User: The target is a C-type lysozyme inhibitor domain-containing protein from Paludibacterium denitrificans: MQQTGQYHRNHGVPDDGLTRLDNRLEKVFAQAQQAAEENRPGALGKLLAEQRHWTRNLRDCLHNDDPHLCLGDTYILRISELQAHWGLASALTPLRYVCNGKRTILATFYRTRPATAKLTSGGNTVIVHQEPVSGSGARYRGQNVEFWIKGKEASVSWKGEPLECISQPTPPAP
The starting design is a 73-residue minibinder: MDRELVEEFAERYADEPEEIRLEALEGDAEYARALAERLGARDYREILMDDELYEEALRIYRRVLEEMRRLAR

The two are predicted to dock like this:
């Protein structure tokens, strides 16, 4: 992990803000490692492999029209993704969405930077990140999923499948 | 200026279901732009990338939530 903390400095993109984001990723990743060590066997190994892959993909930003913005976005999305995946940030009580057809989506919203949601449907889990919009409601995107909530309604594109969903009242804790 | 921003967005979202008030406020592009102008940031992404700007944004956000609760009582 320490080598990822020097990527922007080693590739001629110096910035105090990027350095601070890199330091924050290092701290959050250490928390994720601890959580993974307390999890099932193999969880830590998977986390480490995912981080190596992420670090290699960071290089794609060097070819972006705005490498500084690309690097910053890539850091904040990864930090928030780790926080949502490993429960390292405050979360709201999950909301259950019943969609047209037979699909149900369980959404857990995390107070991350930017805000994220963990969406589970049919045994598949994705992490989506909020993007501010010029309309009412909140839009989240990621992993080939779009999730737009407004009031109790949600318009969803789940890996290409359009869904229209309505949230159910939050059930009391068991 | 903070008072006006806080009151405007608290009134806008006081009627939203409590379960999604945070997400609705954070997802409002008008709020994000007003916040960036208030904090002297170029845009909301700069706030997300800067620890000091983000902490100040959280203080404003907490004040909006507190005002929403007052309005809902």
């Amino acid at each position: 992990m320490q080598q990822t903390g020097q990527y922007h400095r080693n590739h001629g993109v110096p910035d105090d803000g990027l350095t601070r984001l890199d330091n924050r990723l290092e701290k959050v990743f250490a928390q994720a490692q601890q959580a993974a060590e307390e999890n099932r066997p193999g969880a830590l190994g998977k986390l480490l492999a995912e981080q190596r892959h992420w670090t290699r993909n960071l290089r794609d930003c060097l070819h972006n029209d705005d490498p500084h913005l690309c690097l910053g976005d890539t850091y904040i999305l990864r930090i928030s993704e780790l926080q949502a995946h490993w429960g390292l940030a405050s979360a709201l009580t999950p909301l259950r969405y019943v969609c047209n057809g037979k699909r149900t989506i369980l959404a857990t919203f995390y107070r991350t930077r930017p805000a994220t949601a963990k969406l589970t449907s049919g045994g598949n889990t994705v992490i989506v990140h909020q993007e501010p919009v010029s309309g009412s409601g909140a839009r989240y995107r990621g992993q080939n999923v779009e999730f737009w909530i407004k009031g109790k309604e949600a318009s969803v594109s789940w890996k290409g499948e359009p869904l229209e969903c309505i949230s159910q009242p939050t059930p009391p804790a068991p | 200026m903070d008072r006006e921003l806080v009151e405007e967005f608290a009134e806008r979202y006081a009627d939203e279901p409590e379960e999604i008030r945070l997400e609705a406020l954070e997802g409002d592009a008008e709020y994000a732009r007003a916040l960036a102008e208030r904090l002297g940031a170029r845009d909301y992404r700069e706030i997300l990338m800067d620890d000091e700007l983000y902490e100040e944004a959280l203080r404003i956000y907490r004040r909006v939530l507190e005002e929403m609760r007052r309005l809902a009582r």
What is the site like?

Reply: The target offers hydrophobic side chains (Leu92, Leu95, Phe109, Ile149), a stretch from Gln130 to Gly137, and a loop carrying Arg113 beside helical residues Leu69, Asp73 and Ile76. All structures and binding effects here are computed, not measured.

User: Tell me if Ile20Ser in the binder compromises binding.

Reply: No, predicted binding is intact. Ile20 rests against target Ile149 and Gly151, while the small, polar serine finds no lasting partner. That packing seems dispensable, and the starting design stays.

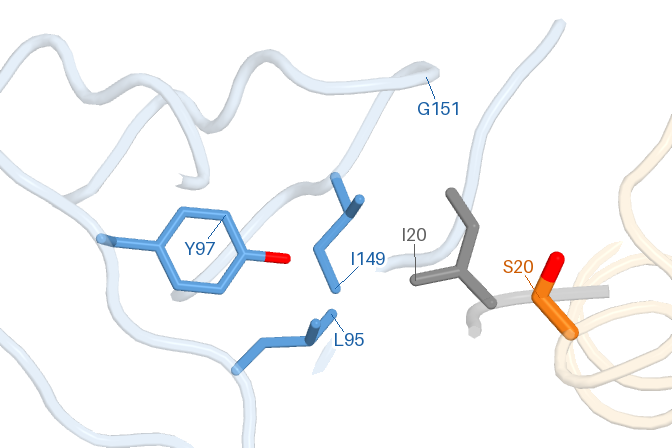
Ile20Ser near target Leu95, Ile149 and Gly151, with the old side chain gray, the new one orange and target residues blue. These views use one predicted model apiece and draw its polar contacts as dashes; the text counts only contacts that most of the models share.

User: How would you describe the impact of Gly27Ile?

Reply: Strongly negative, the predictions suggest. Gly27's backbone hydrogen-bonds to target Gln130 and Val133, and with isoleucine no reliable binding arrangement emerges. Such a close approach probably leaves no room for a side chain.

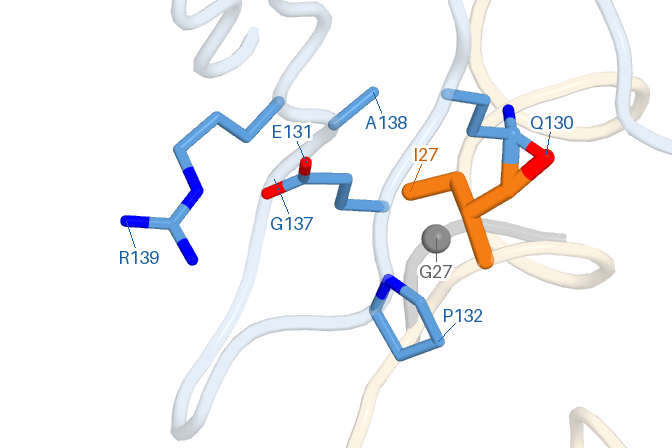
Gly27Ile near target Gln130, Pro132 and Gly137.

User: How does Ile20Ala stack up against the best design so far?

Reply: Roughly level in predicted binding, so it is not kept. Like serine, alanine gives up target Ile149 and Gly151 at no apparent cost.

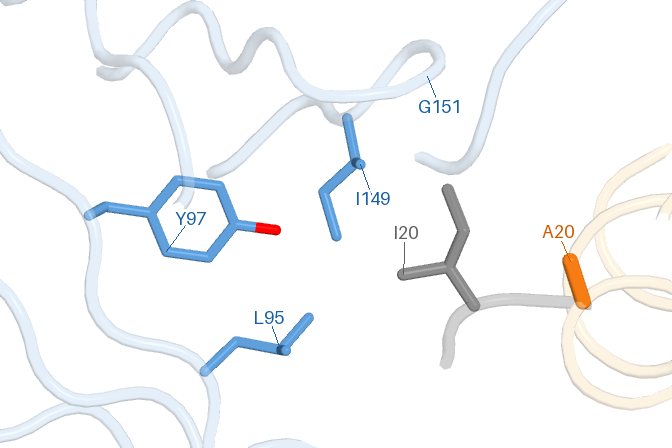
Ile20Ala near target Leu95, Ile149 and Gly151.

User: Would Arg45Val make a stronger or a weaker candidate?

Reply: Weaker, by prediction. Arg45 lies against target Leu69 and forms a salt bridge with Asp73. Valine has neither the reach nor the charge, which may be why the modelled placement becomes uncertain.

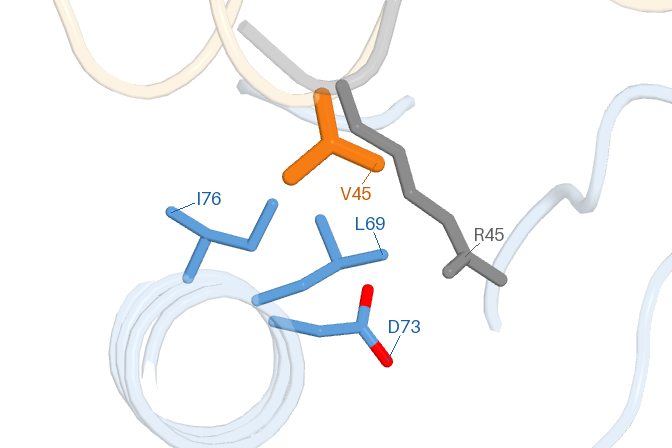
Arg45Val near target Leu69, Asp73 and Ile76.

User: Does Met49Asp + Arg59Glu hurt binding?

Reply: Yes, it is predicted to hurt badly, leaving no dependable complex. Met49 sits against target Gly72, while Arg59 has no consistent contact. Putting a negative charge near target Asp73 is a plausible cause, but the substitutions are not tested separately.

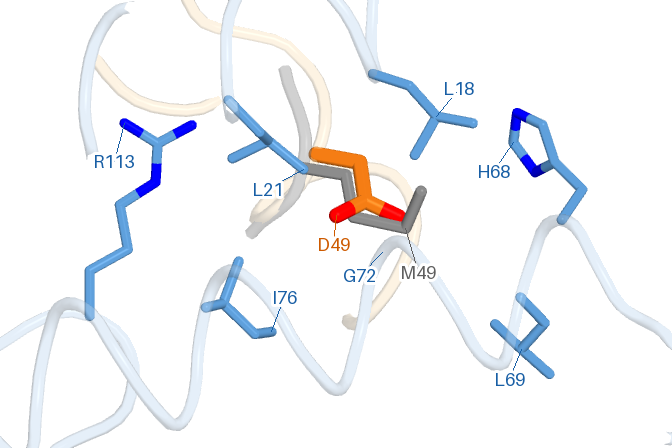
Met49Asp, laid onto the earlier design's pose, near target Leu21, Gly72 and Ile76.

User: Tell me if Glu23Lys compromises binding.

Reply: No, modelled binding holds level, and Glu23 stays. Both residues touch target Phe109 and Ile149 and hydrogen-bond to Gln130 through their backbone, so the sign of the charge seems unimportant.

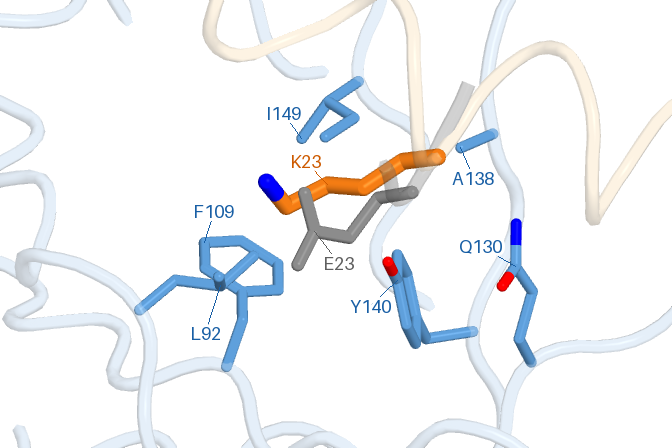
Glu23Lys near target Phe109, Gln130 and Ile149.

User: What impact does Ala32Arg have?

Reply: A large positive one in the predictions, making this the best design so far. Arginine keeps alanine's contact with target Pro132 and adds a hydrogen bond to Gln130, although binder Ala29 and Tyr44 lose some packing. Its greater reach may suit this surface.

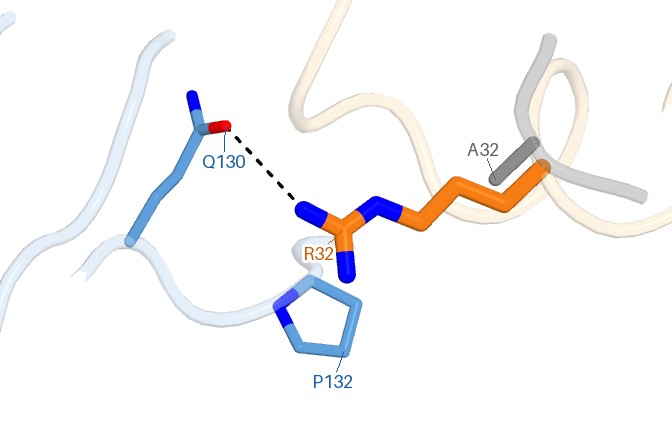
Ala32Arg near target Gln130 and Pro132.

User: How does Leu22Gly + Ala29Asp stack up against that?

Reply: About even in predicted binding, so neither is adopted. Glycine loses target Leu92, while Asp29 keeps the backbone hydrogen bond to target Val133 and touches Ser134. The effects could be small or could cancel.

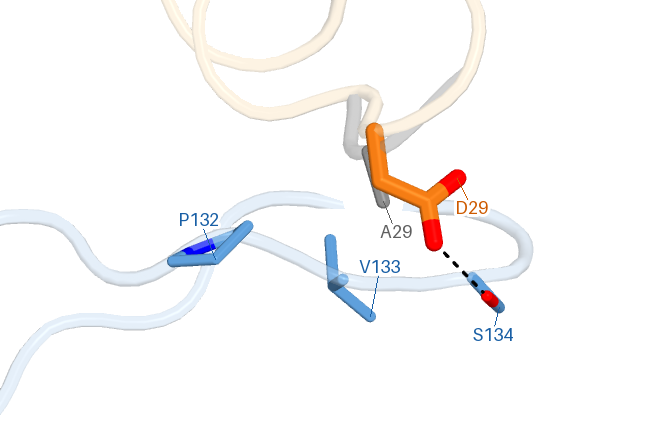
Ala29Asp near target Pro132, Val133 and Ser134.

User: Would Glu23Trp be stronger or weaker?

Reply: Neither; it is predicted to be equivalent and is set aside. Tryptophan retains target Phe109 and Gln130 and adds Leu92. Losses elsewhere, including binder Glu26's salt bridge to target Arg111, may offset that.

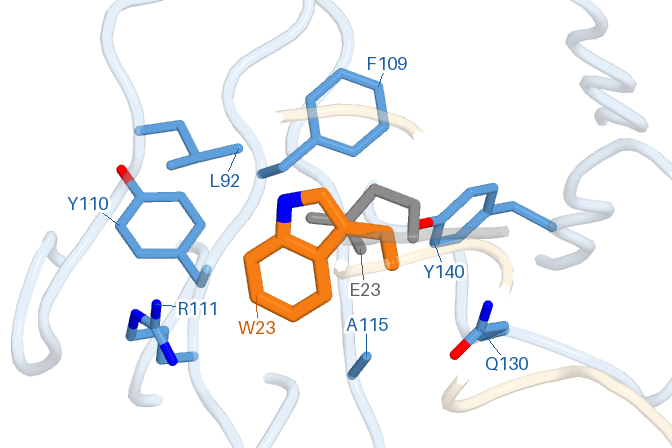
Glu23Trp near target Leu92, Phe109 and Gln130.

User: Does Tyr54Trp hurt binding?

Reply: No, it is predicted to help, and it joins Arg32 in the best design so far. Both rings lie against target Arg113. The larger indole may offer the arginine a better stacking surface, though no new partner appears.

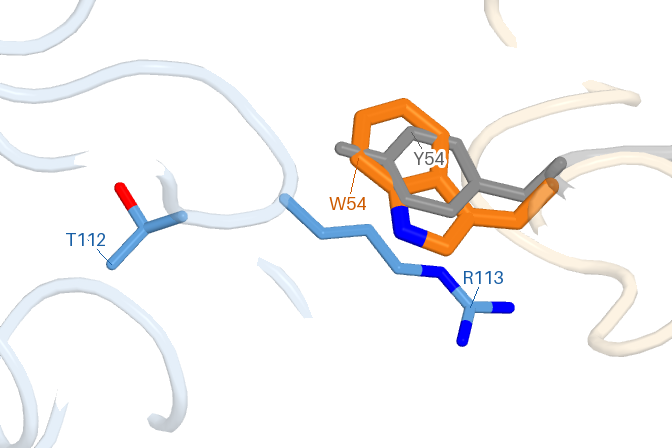
Tyr54Trp near target Thr112 and Arg113.

User: Tell me if Asp28Glu + Asp50Gln compromises binding.

Reply: Yes, predicted binding is severely compromised. Position 28 only grazes the target either way, and Gln50 loses Asp50's backbone hydrogen bond to target Arg113. The binder shifts, and its Gly27 and Ala29 lose their backbone bonds to target Val133, which new contacts elsewhere apparently cannot replace. Either substitution could be responsible.

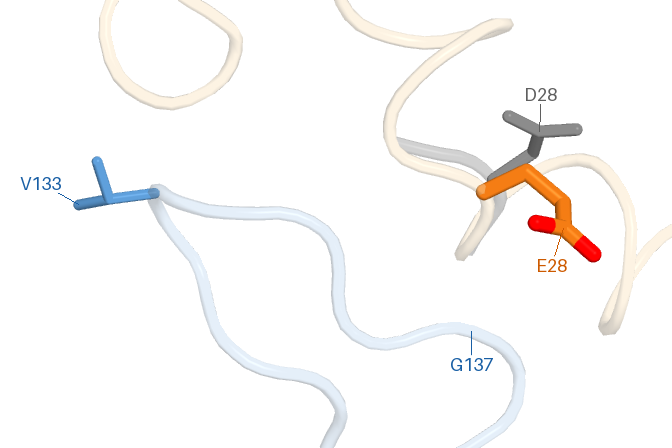
Asp28Glu near target Val133 and Gly137.

User: How would you describe the impact of Ile20Leu?

Reply: Negligible, going by the predictions, so isoleucine stays. Leucine keeps target Gly151 but loses Ile149, again suggesting that hydrophobic packing here matters little.

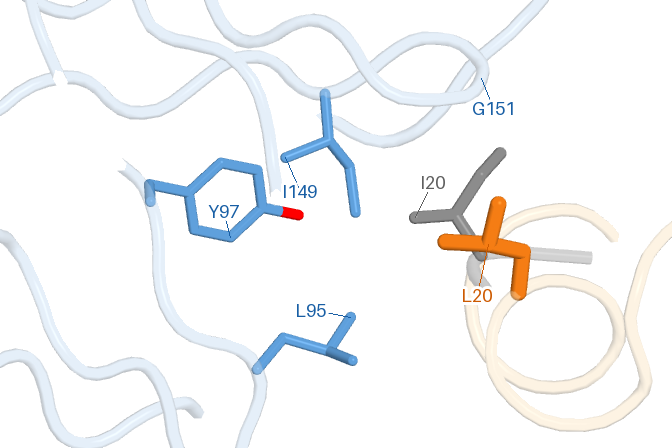
Ile20Leu near target Leu95, Ile149 and Gly151.

User: How does Ile20Thr + Ala24Gln compare with the best design so far?

Reply: It comes out ahead in predicted binding, and both are carried forward. Thr20 still touches target Ile149 and now hydrogen-bonds to the Gly151 backbone. Gln24 keeps alanine's contact with target Gly137 and adds a hydrogen bond to its backbone. Glycines leave their backbone accessible to polar side chains, which may explain the gain, but neither substitution can be credited alone.

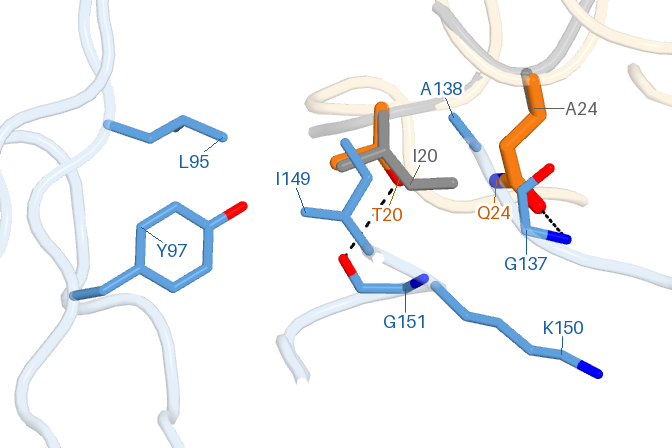
Ile20Thr + Ala24Gln near target Gly137, Ile149 and Gly151.

User: Would Arg32Leu be a stronger or a weaker candidate?

Reply: Neither; the predictions put it level, and arginine stays. Leucine keeps target Pro132 but cannot hydrogen-bond to Gln130. Arginine's advantage over alanine may therefore come more from its size than from that bond.

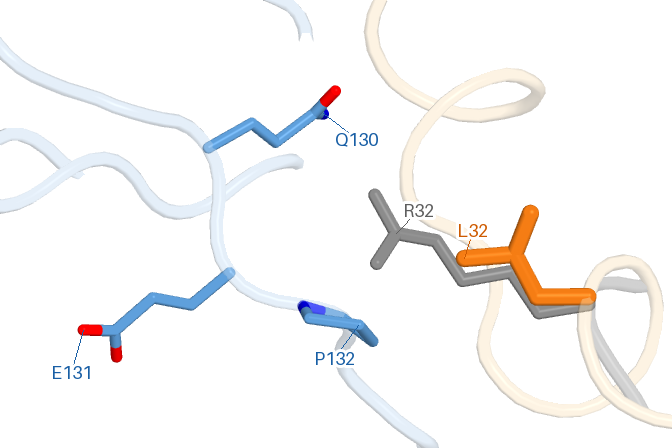
Arg32Leu near target Gln130, Glu131 and Pro132.

User: Does Gly27Asp hurt binding?

Reply: Yes, predicted binding falls sharply. Glycine pairs its backbone with target Val133, whereas aspartate yields no trustworthy placement. With a charged and a hydrophobic replacement faring alike, crowding is the likely reason.

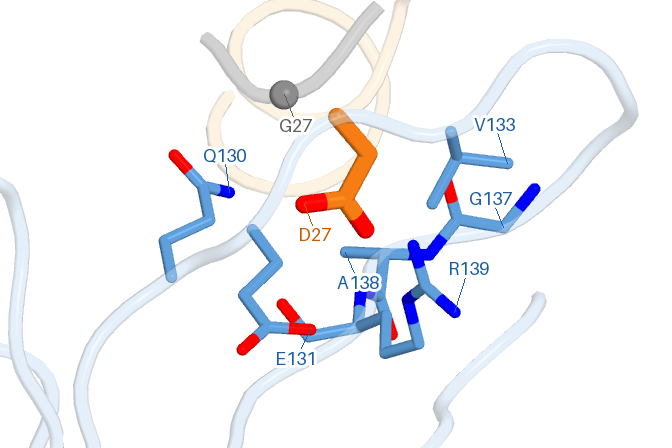
Gly27Asp, laid onto the earlier design's pose, near target Gln130, Val133 and Gly137.

User: Tell me if Glu23Gln compromises binding.

Reply: It doesn't; it strengthens predicted binding and is kept. In this design Glu23 touches target Phe109 and bonds through its backbone to Gln130. Glutamine does both and also reaches target Leu92 and Ile149, while binder Leu22 regains Leu92. A slim, neutral side chain may suit this hydrophobic patch better than charged glutamate and lysine or bulky tryptophan.

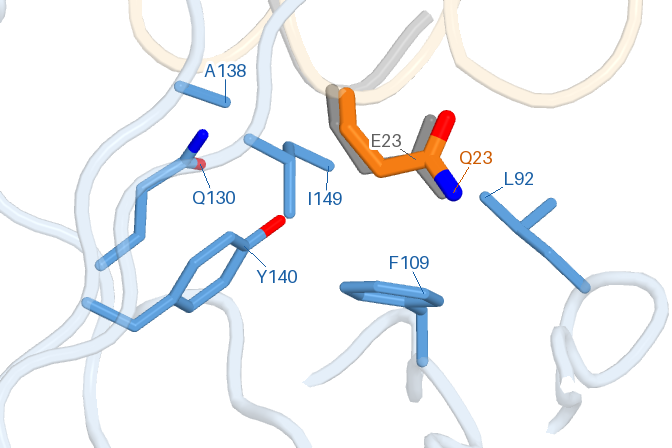
Glu23Gln near target Leu92, Phe109 and Ile149.

User: Which design is best overall?

Reply: The one with Ile20Thr + Glu23Gln + Ala24Gln + Ala32Arg + Tyr54Trp, which has a confidently modelled interface and is predicted to bind far better than the start: MDRELVEEFAERYADEPEETRLQQLEGDAEYRRALAERLGARDYREILMDDELWEEALRIYRRVLEEMRRLAR

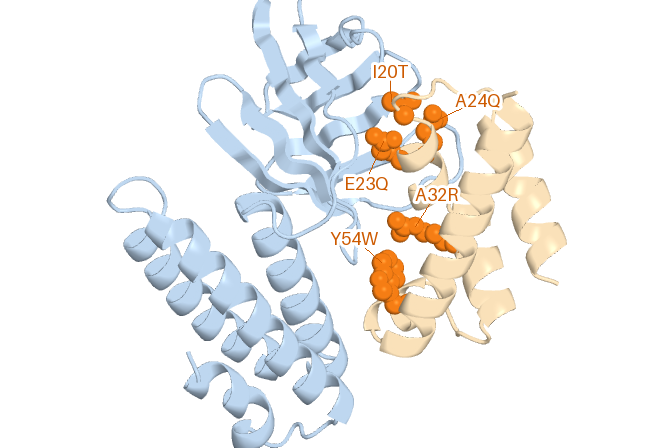
The final complex, with the target pale blue, the binder pale orange and side chains that differ from the start as orange spheres.

User: What does this target want from a binder?

Reply: The predictions favor glycine at binder position 27, whose backbone pairs with target Val133, as does that of position 29. Nearby, they favor glutamine at 23 against target Leu92, Phe109 and Ile149, and something larger than alanine at 32, arginine or leucine, over target Pro132. Position 20 is tolerant, though Thr20 and Gln24 together are favored beside target Gly151 and Gly137.

Across the site, they favor binder Arg45 for target Asp73 and Trp54 against target Arg113, which binder Leu48, Asp50 and Asp51 also hold in the model. They argue against adding a side chain at 27, swapping Arg45 for a short hydrophobic residue, and the pairs Met49Asp + Arg59Glu and Asp28Glu + Asp50Gln.